Nanobody substitutions at a Mycobacteriaceae thioesterase interface

The target is a thioesterase from Mycobacteriaceae, or possibly one domain of it: MVSGIDLAAMLHDAANDLVAELFGAADLNSLAKLVIRPVLRGISAVFDAPLTPGTPVIVGATLESLSRRSFELRTGAWMAQTRELVAHGGAAFVVVDAKSRKAVAVPENVTDALRRLRPALSASAKTSDNQ

The starting binder is a 120-residue nanobody (VHH): QVQLQESGGGLVQAGGSLRLSCAASGSISNFNRMGWYRQAPGKQRELVAAIYSDGDTNYANSVKGRFTISRDNAANTVYLQMNSLKPEDTAVYYCNVLGELRDGFYFKYWGQGTQVTVSS

The two are predicted to dock like this:
């Protein structure tokens, strides 16, 4: 069986991929060098079905919520062939200025990146609101 | 699942040109962003160029004016025209796409990479 720790790491990798995309960074190392950068505040993982090693999965992330100085992502992992949900989770971030170490507003380049993804992220937000 | 087929790499003399292509196929055909990253030996992977579904582009400063990214949305294919190549452009070039399945979830996929070698 794939361990819960491995599956949680996959979910978190998907969150980091989307955060890097939003902040215009190539990877986590580049993200950590930004002056205005996201700082992880919390993560969650829920294991919905067992996963045998070697089973191909698709892991992805979406925006759960956006506040002035923070945002939350929702993550999911599905079996590639059947699309059965095997895990889901979340990641919460606060935006900080690395020099002052204070929380600051989400930058305009991040909100511009969200606008490029807007139809999908808006649909995800509506789904959350209806629940 | 998404499969990425990269082509166009190789050996070229400084000042020369290469055109990379990457065709995306599989169960996801809606790609918000397609792009190219590169990794030279001993260095971190870096963004070279990205192109979004609305046509917006982003280039690394080191390649601006020399490289041009384009995409064919009907073929789900991204291209990188690399002109005025320099030895420092030598790297493995990776195709990368940001795909959407449904419900607004975004998935990243990487190609296997193609070697570009620029000799002096």
């Amino acid at each position: 069986m794939v361990s819960g720790i491995d599956l949680a790491a996959m979910l978190h990798d998907a969150a980091n991929d989307l955060v890097a995309e939003l902040f215009g960074a190539a990877d986590l190392n580049s993200l950590a060098k930004l002056v205005i950068r996201p700082v992880l505040r919390g993560i969650s993982a829920v294991f919905d079905a067992p996963l045998t090693p070697g089973t191909p999965v698709i892991v992805g992330a979406t925006l759960e919520s956006l506040s002035r100085r923070s945002f939350e992502l929702r993550t999911g992992a599905w079996m590639a062939q059947t699309r059965e949900l095997v895990a889901h989770g979340g990641a919460a971030f606060v935006v900080v200025d690395a020099k002052s170490r204070k929380a600051v507003a989400v930058p305009e380049n991040v909100t511009d990146a969200l606008r490029r993804l807007r139809p999908a992220l808006s649909a995800s937000a509506k789904t959350s609101d209806n629940q | 699942q998404v499969q990425l087929q990269e082509s166009g790499g190789g050996l070229v003399q400084a000042g020369g040109s290469l055109r990379l292509s990457c065709a995306a196929s599989g169960s996801i055909s809606n790609f918000n962003r397609m792009g190219w990253y590169r990794q030279a030996p001993g260095k971190q992977r870096e963004l070279v160029a990205a192109i979004y579904s609305d046509g917006d582009t982003n280039y690394a400063n080191s390649v601006k004016g020399r490289f041009t990214i384009s995409r064919d949305n009907a073929a789900n294919t991204v291209y990188l025209q690399m002109n005025s190549l320099k030895p420092e452009d030598t790297a493995v070039y990776y195709c990368n796409v940001l795909g959407e399945l449904r419900d607004g979830f975004y998935f990243k996929y990487w190609g296997q990479g193609t070697q570009v070698t620029v000799s002096s």

The site on the target combines helical residues (Asp17, Glu21, Arg116, Leu117), strand residues (Ile58 to Thr62, Arg74 to Trp78) and nearby loops. Numbering is sequential along each chain and follows no antibody scheme. All structures and effects here come from computational prediction, and real binding may differ. Each candidate is made from, and compared with, the best design so far, called the parent.

The first candidate combines D54L in CDR2 with L101I in CDR3. Binder Asp54 grazes target Arg116, and Leu101 rests against target Arg83. Predicted affinity increases, and both substitutions are kept. Leu54 lies against target Pro119, while Ile101 meets target Ile58, Val59 and Trp78. Both find nonpolar partners, which probably helps, but their contributions cannot be separated.

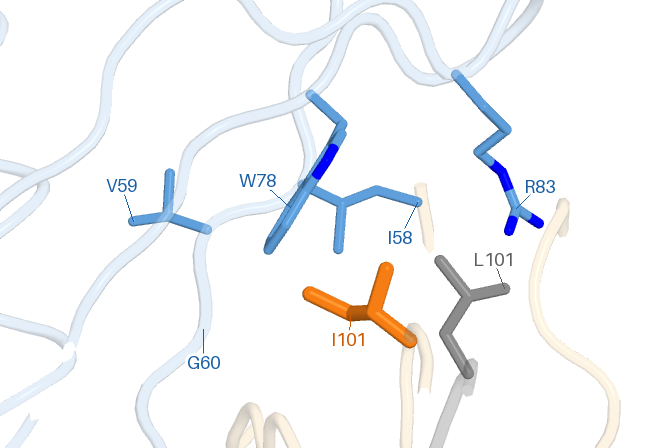
L101I beside target Ile58, Val59, Trp78 and Arg83, with the old side chain gray, the new one orange and target residues blue. Dashes in these pictures mark polar contacts in a single prediction; the text follows the consensus of the predictions, so the two can differ.

Next, D56E is paired with F105A. In the parent, Asp56 only brushes target Arg116, whereas Phe105 in CDR3 covers target Gly60, Ala61, Thr62, Arg74, Thr75 and Trp78. Predicted affinity decreases sharply, so neither is retained. The nanobody sits differently, with Glu56 lacking a steady partner and Ala105 just reaching target Ala61, Thr62 and Leu117. Uncovering the strands is a plausible cause, although D56E may share the blame.

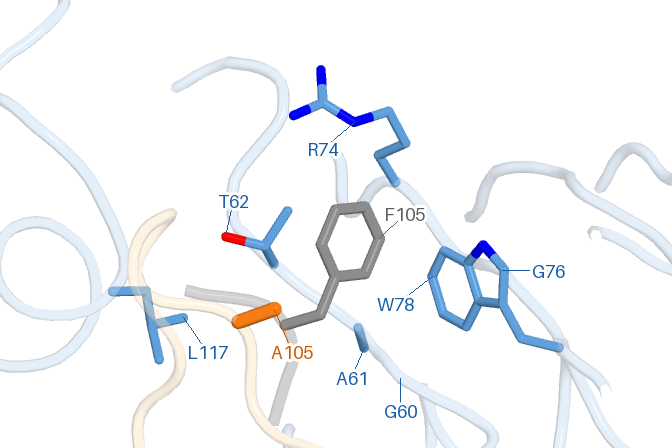
F105A among target Gly60, Ala61, Thr62, Arg74, Trp78 and Leu117.

D56N alone replaces the binder aspartate at the edge of target Arg116 with a neutral amide. The result is a large decrease in predicted affinity, and the parent stays. The candidate cannot be placed reliably on the target. Lost attraction to the arginine may matter, but so light a contact does not explain the size of the effect.

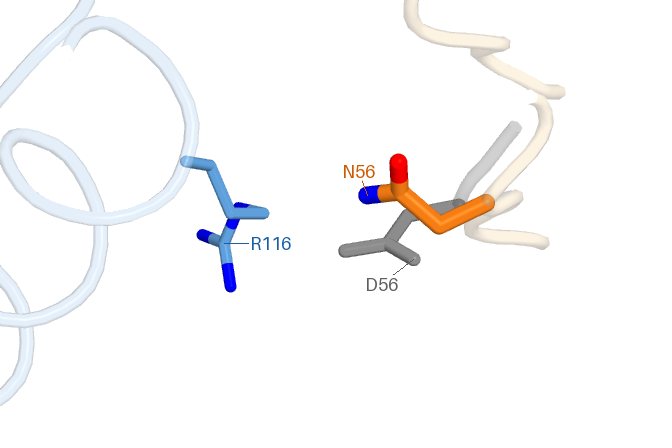
D56N near target Arg116, with the candidate overlaid on the parent's pose.

F105Q puts a polar side chain in place of the binder ring spanning the target's strands. Predicted affinity decreases greatly, and Phe105 is retained. In a different pose, Gln105 contacts target Arg118 and Leu121 and hydrogen-bonds to the backbone of Ser122. An amide is probably a poor substitute for nonpolar cover on the strands.

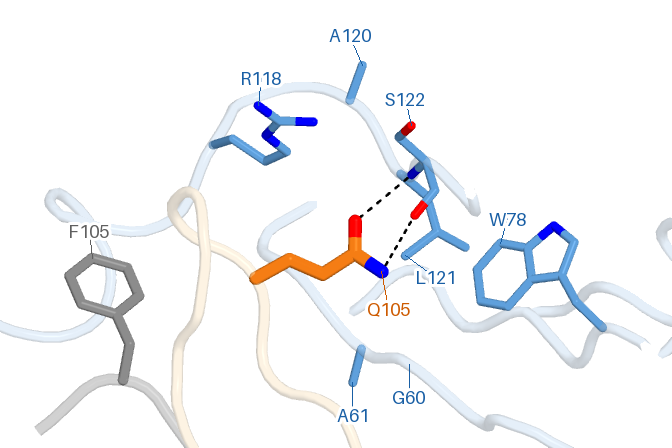
F105Q with target Gly60, Trp78, Arg118, Leu121 and Ser122, the parent overlaid on the candidate's pose.

Y106S shortens the next CDR3 residue. Tyr106 touches target Leu18 and Leu117, hydrogen-bonds to the Leu117 backbone, and pairs its own backbone with that of target Ala61. A steep decrease in predicted affinity rules the candidate out. No dependable placement emerges. Serine has a hydroxyl, but presumably lacks the reach and surface that the ring provides.

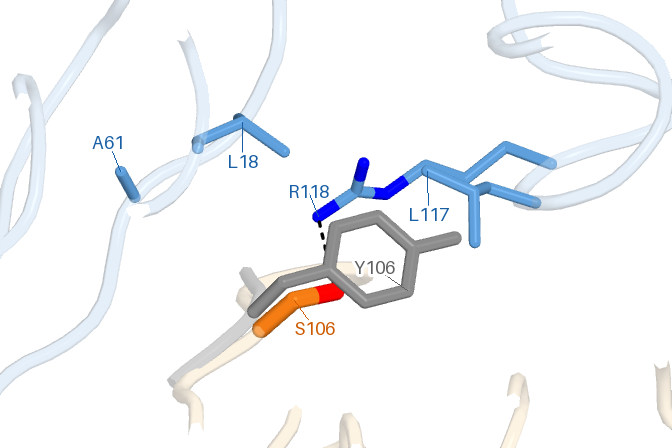
Y106S with target Leu18, Ala61, Leu117 and Arg118.

F107Y adds a hydroxyl to a CDR3 ring that leans on target Ile58. Predicted affinity decreases, leaving the parent in place. Tyr107 makes only glancing contact with target Val59, and binder Tyr106 loses target Leu18. The polar group may be awkward to accommodate beside these nonpolar strand residues.

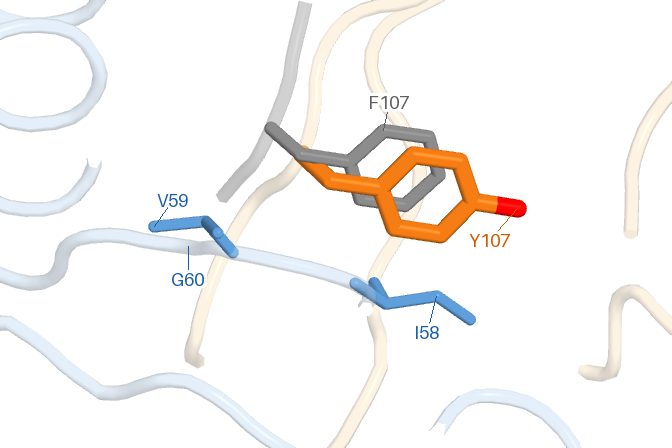
F107Y beside target Ile58, Val59 and Gly60.

R102F replaces a CDR3 arginine lying against target Trp78. Here predicted affinity increases, and the candidate becomes the parent. Phe102 keeps that contact and adds target Arg83, although binder Phe107 leaves target Ile58. A neutral ring likely suits the tryptophan and can approach Arg83 without charge repulsion.

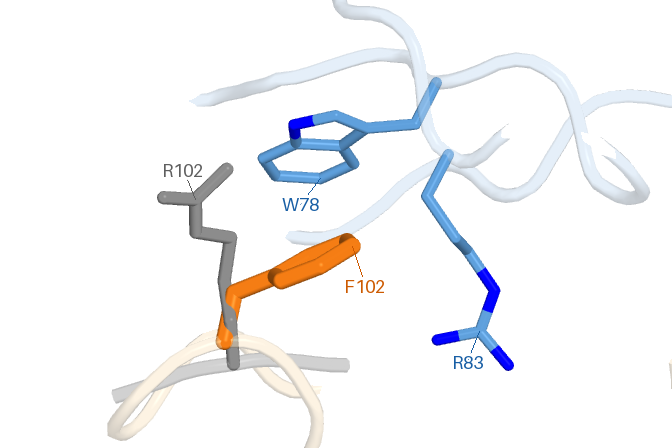
R102F with target Trp78 and Arg83.

Y52E introduces an acid in CDR2, where Tyr52 rests on target Arg116 and Leu117. Predicted affinity decreases, and the substitution is dropped. Glu52 does form a salt bridge with Arg116, but the pose shifts. Binder Leu54 loses target Pro119, Leu98 trades target Leu117 for Leu18, and Tyr106 loses target Leu18. The charge pair apparently fails to repay the lost packing.

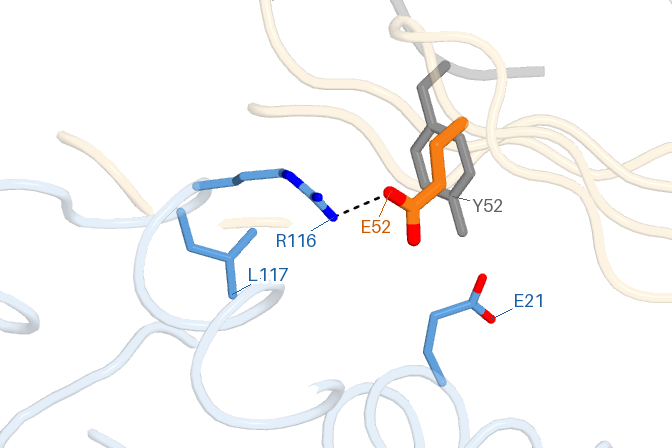
Y52E with target Glu21, Arg116 and Leu117.

Y106G removes the binder side chain that now contacts target Leu18, Leu117 and Arg118. The decrease in predicted affinity is large, so Tyr106 stays. As with serine, the nanobody's position becomes uncertain. Glycine could in principle still pair with the target Ala61 backbone, which suggests that the side chain matters too.

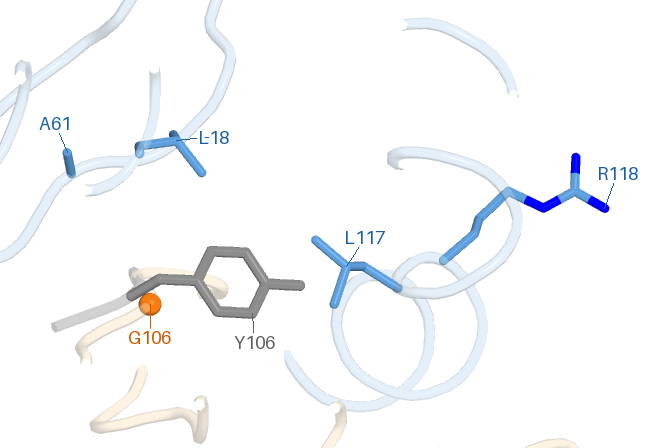
Y106G beside target Leu18, Ala61, Leu117 and Arg118.

K108R exchanges one positive CDR3 residue for another. Lys108 lies along target Asp17 and Glu21, with a hydrogen bond to the backbone of the first and a salt bridge to the second. Predicted affinity increases greatly, and Arg108 is carried forward. It forms salt bridges with both acids, touches target Ala20, and hydrogen-bonds to the backbones of target Ala25 and Ala26, while its own backbone bonds to Asp17. The broad guanidinium group probably serves more acceptors at once than lysine's amine can. Other contacts shift too, with binder Gln1 and Tyr37 reaching target Ile58 and Ala25 and some packing against target Leu18 and Leu117 disappearing.

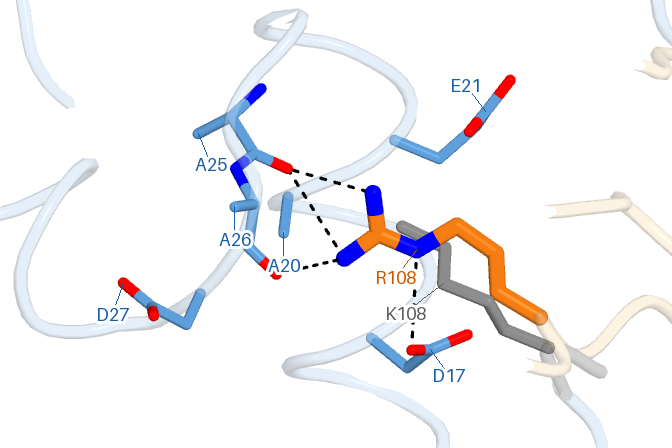
K108R among target Asp17, Ala20, Glu21, Ala25 and Ala26.

Y52V puts a small branched residue where binder Tyr52 now both lies against and hydrogen-bonds to target Arg116. Predicted affinity decreases sharply, and the tyrosine remains. Val52 still touches Arg116 but makes no hydrogen bond, and binder Phe107 loses target Ala14 and Asp17. Together with Y52E, this suggests that the tyrosine helps seat the wider interface.

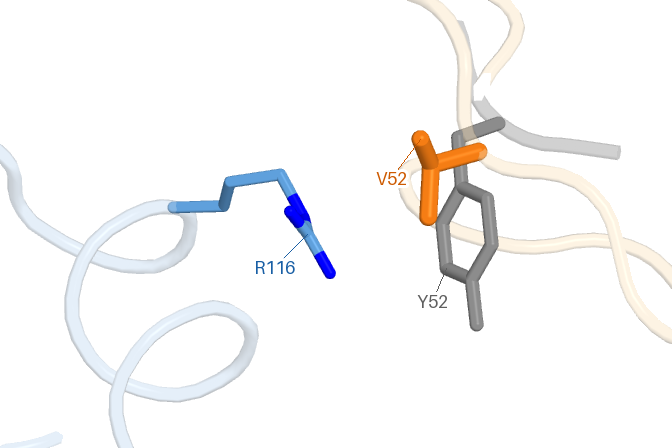
Y52V beside target Arg116.

F107P replaces the binder ring that by now contacts target Ala14, Asp17 and Val59. A large decrease in predicted affinity follows, and the parent is unchanged. The prediction settles on no trustworthy arrangement. Proline removes the aromatic surface and restricts the backbone, possibly disturbing its neighbors Tyr106 and Arg108.

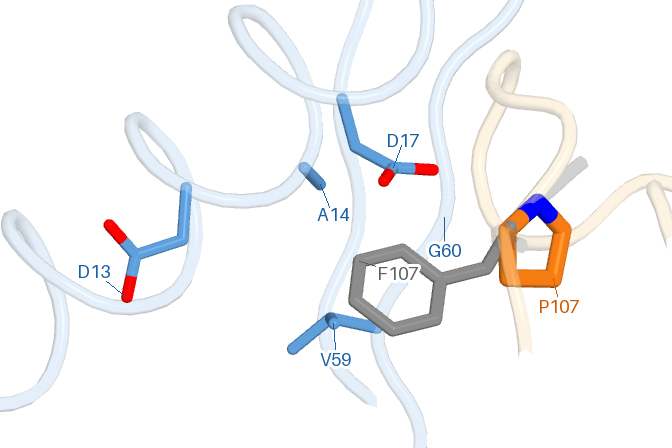
F107P near target Asp13, Ala14, Asp17 and Val59, with the candidate overlaid on the parent's pose.

L98F and Y106F come together in CDR3. Leu98 touches target Glu21, while Tyr106 rests on target Leu117 and bonds to the backbones of Leu117 and Ala61. Predicted affinity decreases greatly, and both are discarded. Phe98 contacts target Leu18, Glu21 and Leu117. Phe106 keeps the Ala61 pairing and touches target Leu117, Arg118 and Leu121, but the hydrogen bond to Leu117 is gone. The missing hydroxyl, the extra bulk at position 98, or both could be responsible.

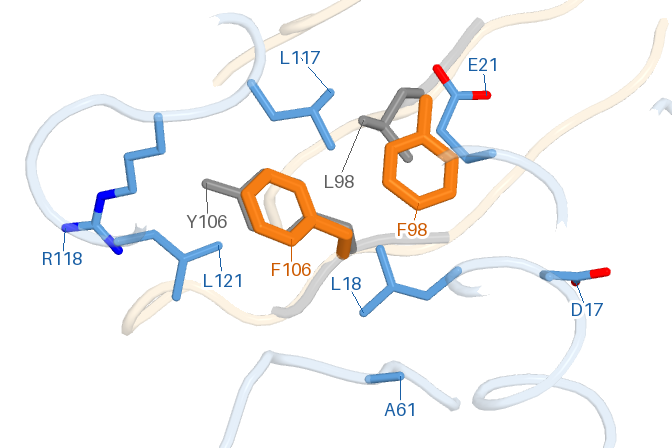
L98F and Y106F with target Leu18, Glu21, Ala61, Leu117, Arg118 and Leu121.

F107T sets a small polar residue in place of the binder ring between target Ala14, Asp17 and Val59. Predicted affinity decreases, so Phe107 stays. Thr107 scarcely reaches Val59, and binder Arg108 loses target Ala20, though binder Asn96 gains a hydrogen bond to target Glu21. Taken with tyrosine and proline, this points to a preference for a large nonpolar side chain.

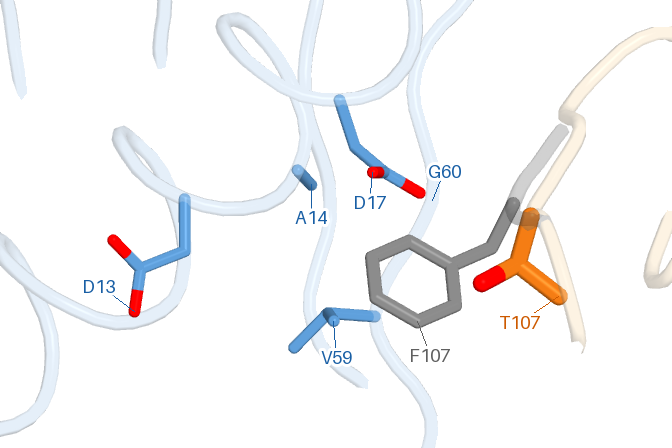
F107T with target Asp13, Ala14, Asp17 and Val59.

F105L substitutes an aliphatic side chain for the binder ring covering target Gly60 to Thr62, Arg74, Thr75 and Trp78. Predicted affinity is essentially unchanged, and the parent is kept. Leu105 holds Gly60 to Thr62 and Trp78 but gives up Arg74 and Thr75, while binder Ile101 and Phe102 pick up target Gly60 and Ile58, respectively. Nonpolar bulk thus seems more important here than aromaticity.

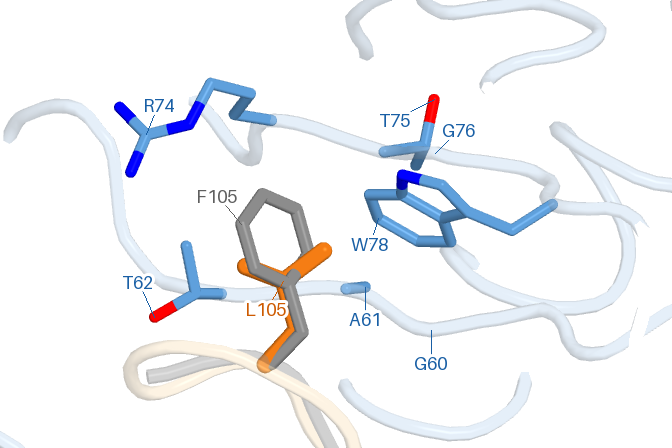
F105L among target Gly60, Ala61, Thr62, Arg74, Thr75 and Trp78.

The best design carries D54L, L101I, R102F and K108R, with a confidently modelled interface and much higher predicted affinity than the start: QVQLQESGGGLVQAGGSLRLSCAASGSISNFNRMGWYRQAPGKQRELVAAIYSLGDTNYANSVKGRFTISRDNAANTVYLQMNSLKPEDTAVYYCNVLGEIFDGFYFRYWGQGTQVTVSS

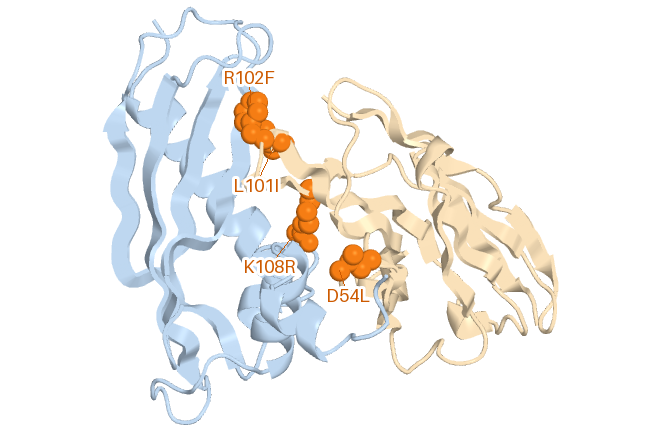
The final complex, with the target pale blue, the binder pale orange and the side chains that differ from the start as orange spheres.

Against this target, the predictions favor an interface carried mainly by CDR3. They favor nonpolar cover for the target's strands around Trp78, supplied by binder Phe102 and by phenylalanine or leucine at 105. Binder Ile101 and Leu54 fit the same nonpolar theme, but are supported only as a pair. Position 106 is best served by tyrosine, which links target Ala61 and Leu117, and 107 by phenylalanine. At 108, arginine is strongly preferred over lysine for engaging target Asp17, Glu21 and the adjoining loop backbone. In CDR2, the predictions favor keeping Tyr52 and Asp56 facing target Arg116.

They disfavor glutamine at 105, very small residues at 106, polar groups or proline at 107, valine or glutamate at 52, and asparagine at 56. A new salt bridge or extra contact is not enough by itself to raise predicted affinity, so each substitution is best judged by what happens across the whole interface.